# Mutating a nanobody against an SsgA family regulator

The target is an SsgA family sporulation/cell division regulator from Streptosporangiaceae.

Target sequence: MTSQVRTRLTLWNVDRPEEPIVATAVYSPADPYAMRLSFPGLGEPWTFARALLAEGLEEPVGDGDVRIAPAEAEDWIEIVLFSGQPRECRLFAPRDQVTSFVDRCFRLVPLGREDEWIDWDRQIALIRGVA

Starting nanobody, numbered sequentially along the chain: EVQLQASGGGFVQPGGSLRLSCAASGYTNSTRIVGWFRQAPGKEREFVSAILGRILQRTYYADSVKGRFTISRDNSKNTVYLQMNSLRAEDTATYYCAPYRVGRVGGGFRPYLYWGQGTQVTVSS

Predicted complex (target, then binder):
Amino acid sequence: MTSQVRTRLTLWNVDRPEEPIVATAVYSPADPYAMRLSFPGLGEPWTFARALLAEGLEEPVGDGDVRIAPAEAEDWIEIVLFSGQPRECRLFAPRDQVTSFVDRCFRLVPLGREDEWIDWDRQIALIRGVA
Amino acid sequence: EVQLQASGGGFVQPGGSLRLSCAASGYTNSTRIVGWFRQAPGKEREFVSAILGRILQRTYYADSVKGRFTISRDNSKNTVYLQMNSLRAEDTATYYCAPYRVGRVGGGFRPYLYWGQGTQVTVSS
């Protein structure tokens, strides 16, 4: 049994409001600080901090070319990909879907306990980084 | 960058209570995620509690303190509190608070934890 959180997010592109995009959000304890957002028919998923998604439920936040913020309409969360680039894409997700995903992620791996899931021997061998 | 300072420690008998405060030393922005950690002599620093968000204020606790400790936030004072009740000898430690931020480091994500000075909590008969 795989211990991970997976959900489908219904996204609406501001440029194509009639055609929703169903993306897959995935969180795994194997990479406890990150989440992935995958789009049908596209290549590699978008990877960003799960904390970024959680912070974006309350106020505008960003990291690199991803921005997340409450939308003007209270039931929606804005997710901007390729932020600040010509191909910038503004997407809107239902707040309840994002909130549910965030809550499930932190229920699986509580905030502040992420390091308990890290294979430090492997991390030292592959990537060095401890705050 | 932002350094948070813990205060309010002291000596207390088992079963007693103490309230710790976490505030910026000097000038600071409000921090959305704040964590409490503690370190006893000869032991590694361990997670105690965290508060995520300034409005919804989701709270998290280590199993060893759940039901006894309560984290809270006063946005008007930019201060996070840790109310510690039913204190036990094993709660003796230096307590630290830190802003909990996650950034990209190399190929992964890691927390930025910048430790200020801690506050000593001693629980003894």

All structures and binding outcomes here are predicted by computation rather than measured.

## Step 1: asparagine 29 to serine, phenylalanine 109 to tryptophan

Asn29 in the binder's CDR1 makes no lasting target contact, while Phe109 in CDR3 rests on target strand residues Ala34, Thr47, Phe48 and Ala49. The pair of mutations is predicted to bind better and becomes the working design. Ser29 also stays clear of the target, and Trp109 covers the same patch as before, so the contacts do not reveal which mutation helps or why.

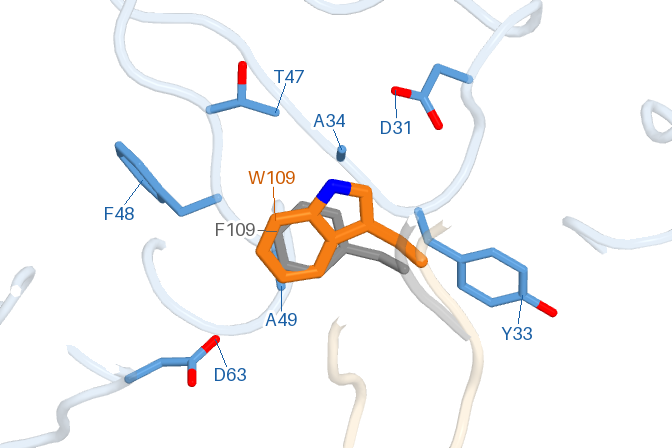
Phenylalanine 109 (gray) to tryptophan (orange), with target residues including Ala34, Thr47, Phe48 and Ala49 in blue. Dashes in these pictures mark polar contacts in a single prediction; the text counts only contacts that most of the models share.

## Step 2: tyrosine 100 to aspartate

Tyr100 in CDR3 lies against target Leu111 and hydrogen bonds to target Glu114. Aspartate brings a large predicted loss and is dropped. The binder can no longer be placed with confidence, probably because an aromatic ring beside a leucine gives way to a negative charge near a glutamate.

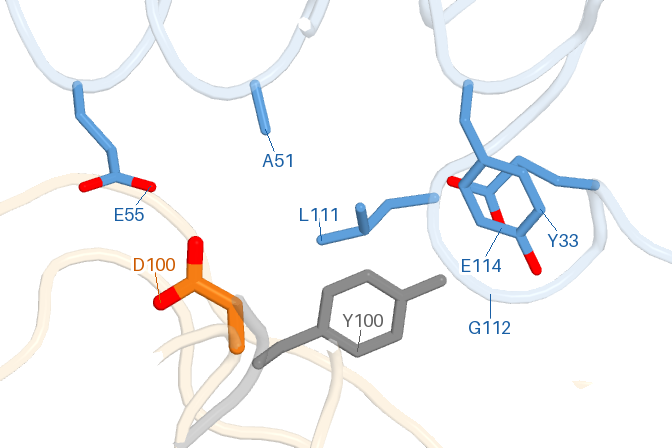
Tyrosine 100 to aspartate, overlaid on the earlier pose near target Leu111 and Glu114.

## Step 3: arginine 58 to threonine, valine 102 to isoleucine

Arg58 in CDR2 forms a salt bridge with target Asp103, and Val102 in CDR3 touches target Tyr33 and Ala49. This variant is predicted to bind far worse, so the working design stands. No reliable pose emerges. Threonine cannot supply the salt bridge, and isoleucine may crowd its neighbors; either could be responsible.

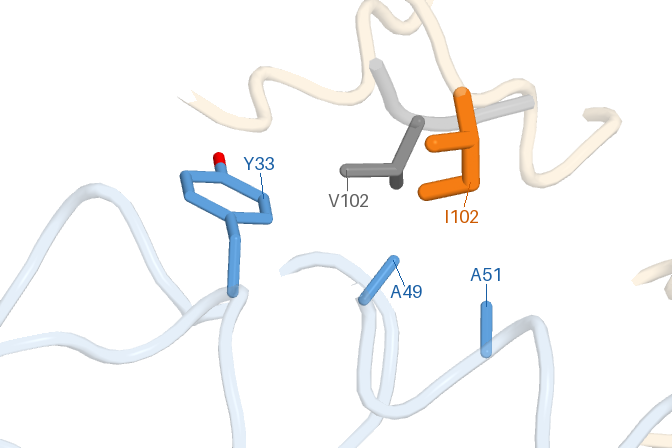
Valine 102 to isoleucine beside target Tyr33, Ala49 and Ala51.

## Step 4: isoleucine 55 to aspartate, proline 111 to serine

Ile55 in CDR2 meets target Glu58 through both packing and a backbone hydrogen bond. Pro111 in CDR3 leans on target Tyr33. The calculation strongly disfavors the pair, and neither is kept. The pose becomes uncertain: aspartate may repel the glutamate, while serine gives up proline's rigidity and nonpolar surface.

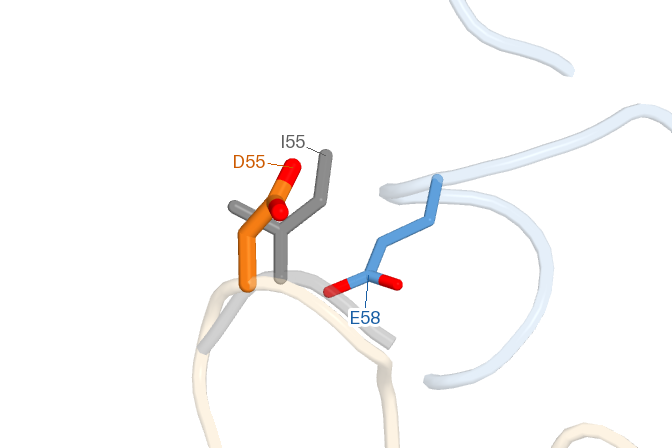
Isoleucine 55 to aspartate, overlaid on the earlier pose beside target Glu58.

## Step 5: tryptophan 109 to valine

The binder's Trp109 spans target Ala34, Thr47, Phe48 and Ala49. Valine is a predicted gain and enters the working design. It gives up target Thr47 but picks up target Tyr33. Binder Arg104 now touches target Phe48 and makes backbone hydrogen bonds with target Asp63, while binder Ala50 eases away from target Leu111. The smaller side chain may let CDR3 settle more closely against the strands.

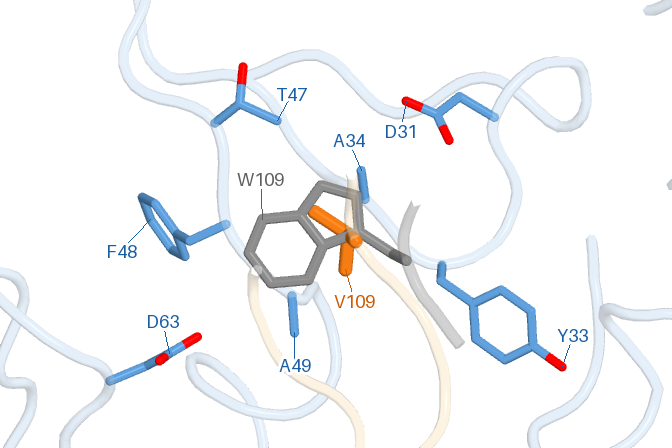
Tryptophan 109 to valine among target Tyr33, Ala34, Thr47, Phe48 and Ala49.

## Step 6: leucine 56 to isoleucine, tyrosine 100 to leucine

Leu56 in CDR2 makes a backbone hydrogen bond to target Glu58. Binder Tyr100 now covers target Leu111 and Gly112 and still bonds to target Glu114. Together the mutations are predicted to be very harmful and are discarded. Without a trustworthy pose the cause is open: leucine may be a poor substitute for a flat ring, or isoleucine's branch near the backbone may strain CDR2.

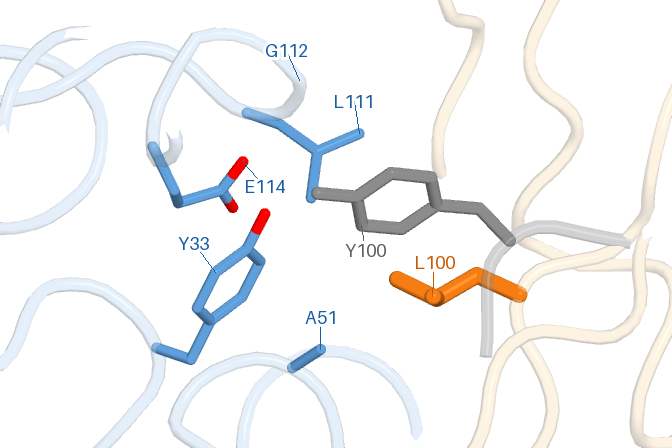
Tyrosine 100 to leucine, overlaid on the earlier pose near target Leu111, Gly112 and Glu114.

## Step 7: alanine 50 to valine, arginine 58 to alanine

In CDR2, Ala50 only grazes target Leu111, and Arg58 pairs with target Asp103. The change is predicted to destabilize the complex severely and is not carried forward. No dependable placement is found. Losing the salt bridge is a plausible cause, in line with step 3, though valine's added bulk may also matter.

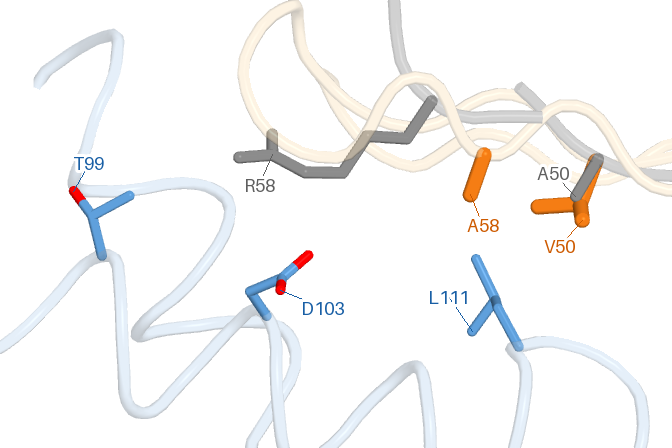
Arginine 58 to alanine and alanine 50 to valine, with target Thr99, Asp103 and Leu111.

## Step 8: isoleucine 33 to alanine

Ile33 in CDR1 sits against target Glu55 and Leu111. The alanine variant is predicted to bind worse, so isoleucine stays. Ala33 loses the glutamate and only brushes the leucine. Binder Phe47 and Ala50 gain contact with target Leu111, and binder Tyr100 with target Tyr33, but this apparently does not make up for a side chain too short to reach Glu55.

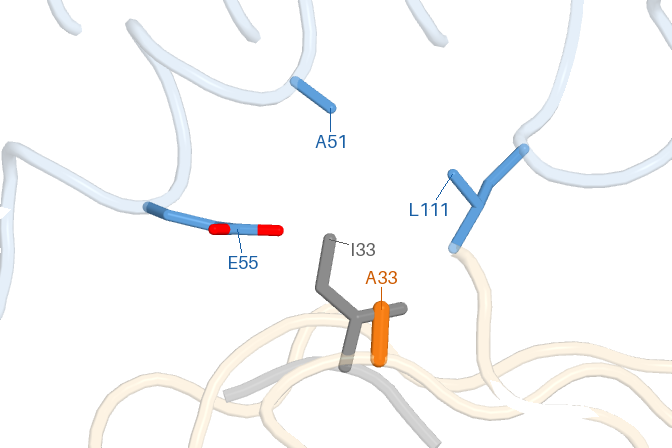
Isoleucine 33 to alanine near target Ala51, Glu55 and Leu111.

## Step 9: valine 102 to asparagine, arginine 104 to tyrosine

In CDR3, Val102 contacts target Tyr33 and Ala49. Arg104 lies along target Phe48, hydrogen bonds with target Asp63, and forms salt bridges to that aspartate and target Asp65. A large predicted loss follows, and the working design is unchanged. The binding mode is unresolved. Asparagine puts a polar group on a largely nonpolar patch, and tyrosine leaves the aspartates without their positive partner, so both may contribute.

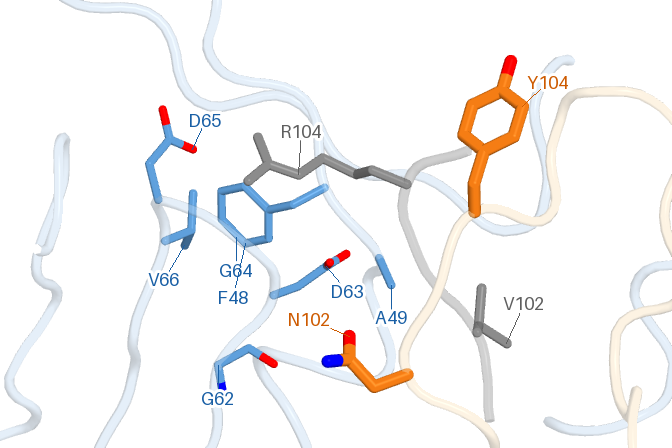
Arginine 104 to tyrosine and valine 102 to asparagine, overlaid on the earlier pose near target Phe48, Ala49, Asp63 and Asp65.

## Step 10: isoleucine 33 to threonine, tyrosine 100 to phenylalanine

Binder Ile33 touches target Glu55 and Leu111, while binder Tyr100 rests on target Leu111 and Gly112 and bonds to target Glu114. This combination is predicted to bind far better and becomes the working design.

Thr33 hydrogen bonds to Glu55, and Phe100 retains the ring contacts without the bond to Glu114. Binder Ala50 closes in on target Leu111 again, and binder Phe47 loses contact with target Arg113. Threonine's hydroxyl may suit the glutamate better than a hydrocarbon does, and the ring at 100 seems to matter more than its hydroxyl. The gain cannot be assigned to either mutation alone.

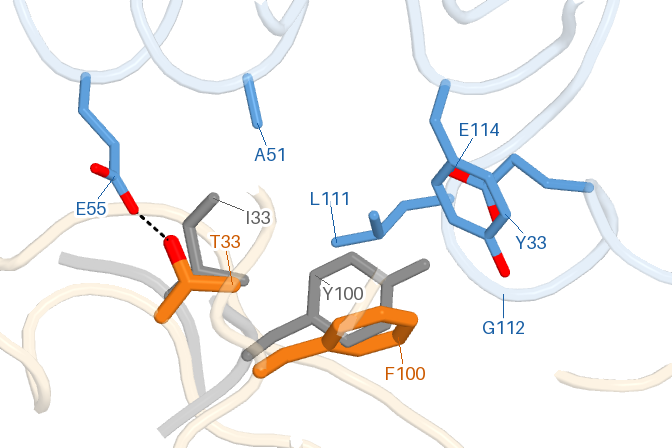
Tyrosine 100 to phenylalanine and isoleucine 33 to threonine, with target Glu55, Leu111, Gly112 and Glu114.

## Step 11: leucine 52 to tyrosine, glycine 103 to arginine

Leu52 in CDR2 nestles among target Ala54, Phe106 and Leu111, and Gly103 in CDR3 has only a glancing contact with target Asp63. The pair is heavily disfavored by the calculation and set aside. Confidence in the pose is lost. Tyrosine may overfill the hydrophobic site, or the loop may need glycine's flexibility.

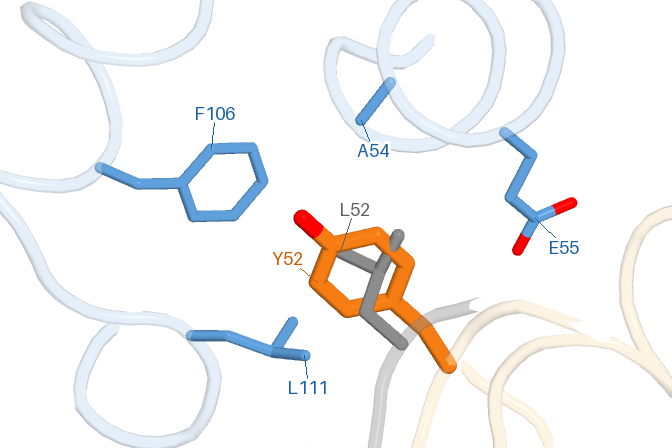
Leucine 52 to tyrosine among target Ala54, Glu55, Phe106 and Leu111.

## Step 12: threonine 33 to arginine

The binder's Thr33 hydrogen bonds to target Glu55. Arginine is predicted to be very harmful, and threonine is retained. No convincing complex is modelled, although the charge complements the glutamate. Taken with the other residues tried here, this suggests room for a compact side chain but not a long one.

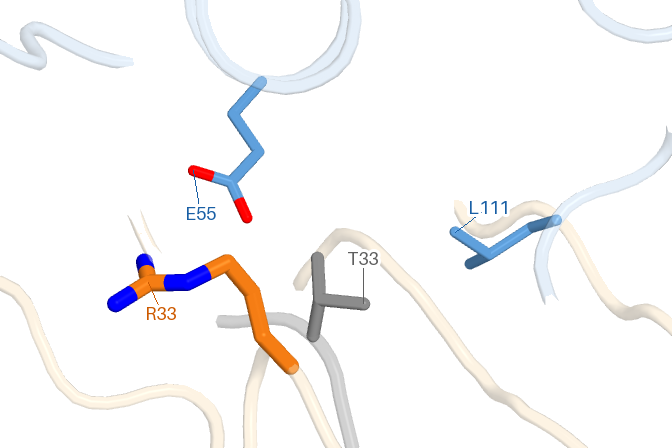
Threonine 33 to arginine, overlaid on the earlier pose near target Glu55 and Leu111.

## Step 13: arginine 58 to lysine, arginine 104 to tryptophan

Binder Arg58 pairs with target Asp103, while binder Arg104 engages target Phe48, Asp63 and Asp65. The variant is predicted to bind much worse, and both arginines stay. Its placement is unreliable. Lysine keeps the charge but lacks arginine's reach and forked tip, and tryptophan cannot form salt bridges; their effects are not separable.

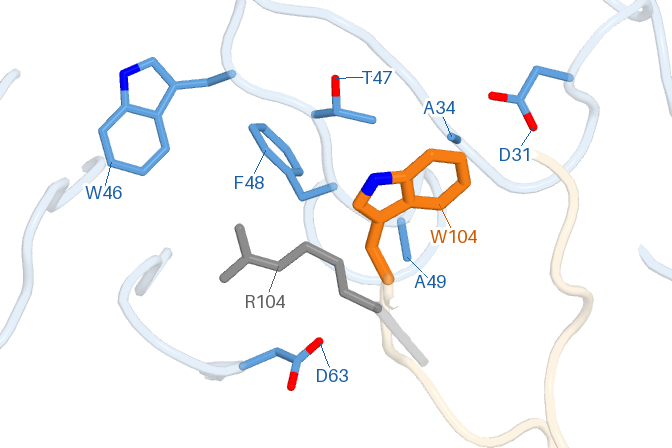
Arginine 104 to tryptophan near target Thr47, Phe48 and Asp63.

## Step 14: glycine 53 to leucine, leucine 56 to phenylalanine

In CDR2, Gly53 lightly touches target Glu58, while Leu56 lies against that glutamate and bonds to it through the backbone. The result is a steep predicted loss, and neither mutation is adopted. With no firm pose to inspect, one possibility is that the added bulk distorts the loop that cradles Glu58.

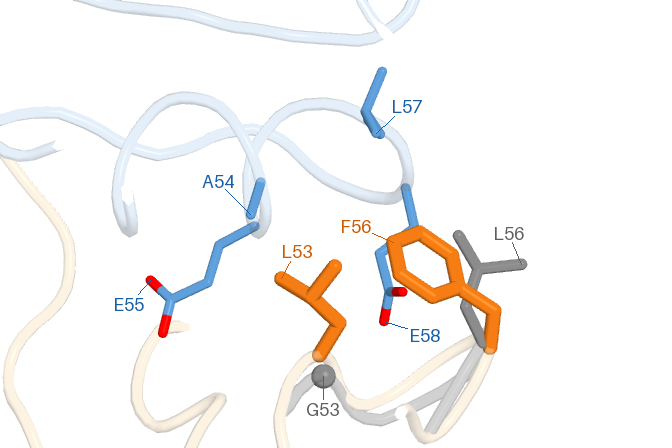
Leucine 56 to phenylalanine and glycine 53 to leucine, overlaid on the earlier pose near target Ala54, Glu55, Leu57 and Glu58.

## Step 15: phenylalanine 100 to tyrosine, proline 111 to aspartate

Binder Phe100 covers target Leu111 and Gly112, and binder Pro111 rests on target Tyr33. These mutations are predicted to destabilize the complex greatly and are left behind. The pose is again doubtful. Earlier designs accommodate Tyr100, so suspicion falls on trading proline for a charged residue, although restoring the hydroxyl could also undo part of step 10's gain.

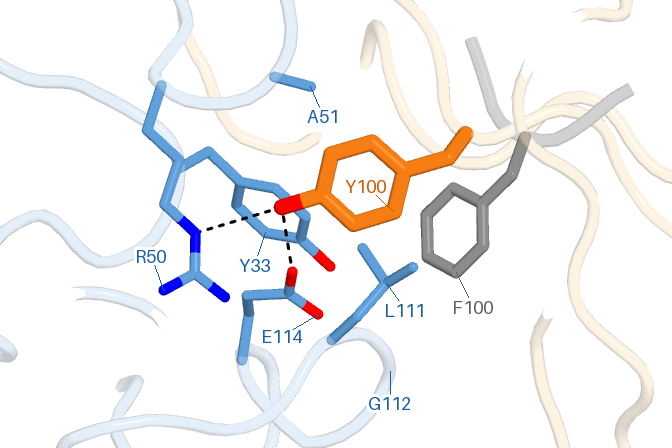
Phenylalanine 100 to tyrosine near target Tyr33, Leu111, Gly112 and Glu114.

## Step 16: alanine 50 to valine, isoleucine 55 to phenylalanine

In CDR2, Ala50 contacts target Leu111, and Ile55 adjoins target Glu58 with a backbone hydrogen bond. The calculation strongly disfavors this pair, leaving the working design as it is. Val50 still touches target Leu111, while Phe55 lies against target Glu58 and Glu59 but lacks the backbone bond. Binder Phe47, Leu52 and Arg58 gain contacts with target Arg113, Glu55 and Phe106, respectively. The missing bond may matter, but the contacts do not readily explain so large a loss.

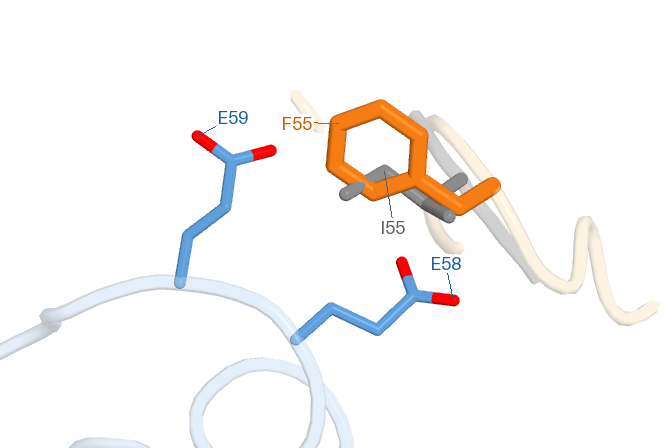
Isoleucine 55 to phenylalanine beside target Glu58 and Glu59.

## The final design and what the target wants

The best design overall comes from step 10. It carries Ser29, Thr33, Phe100 and Val109 and is predicted to bind far better than the start, with a confidently modelled interface.

Final sequence: EVQLQASGGGFVQPGGSLRLSCAASGYTSSTRTVGWFRQAPGKEREFVSAILGRILQRTYYADSVKGRFTISRDNSKNTVYLQMNSLRAEDTATYYCAPFRVGRVGGGVRPYLYWGQGTQVTVSS

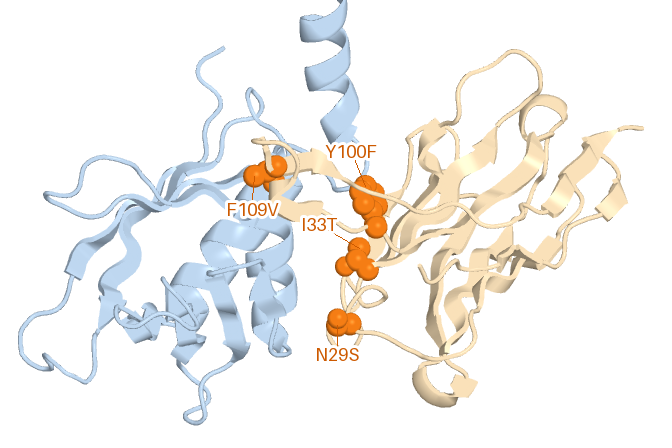
The final complex, with the target pale blue, the binder pale orange and the side chains that differ from the start as orange spheres.

The predictions favor close-fitting, largely nonpolar cover for target Leu111 and its neighbors, supplied by binder Ala50, Leu52, Tyr60 and an aromatic ring at 100. On the patch around target Tyr33, Ala34, Phe48 and Ala49, they favor compact nonpolar residues: binder Val102, Val109 and Pro111.

The target's acidic residues are best served by well-placed polar partners. Binder Arg32 and Thr33 meet target Glu55, binder Arg54 pairs with target Glu59, and the CDR2 backbone from 54 to 56 holds target Glu58. Binder Arg58 pairs with target Asp103, and binder Arg104 with target Asp63 and Asp65. Every variant replacing Arg58 or Arg104 is disfavored, though each also carries another mutation.

The clearest choices to avoid, by these predictions, are aspartate at binder position 100 and alanine or arginine at 33. Paired mutations also caution against enlarging CDR2 side chains or replacing the binder's Pro111 and loop glycines. Across the interface, the calculations appear to favor fit over bulk.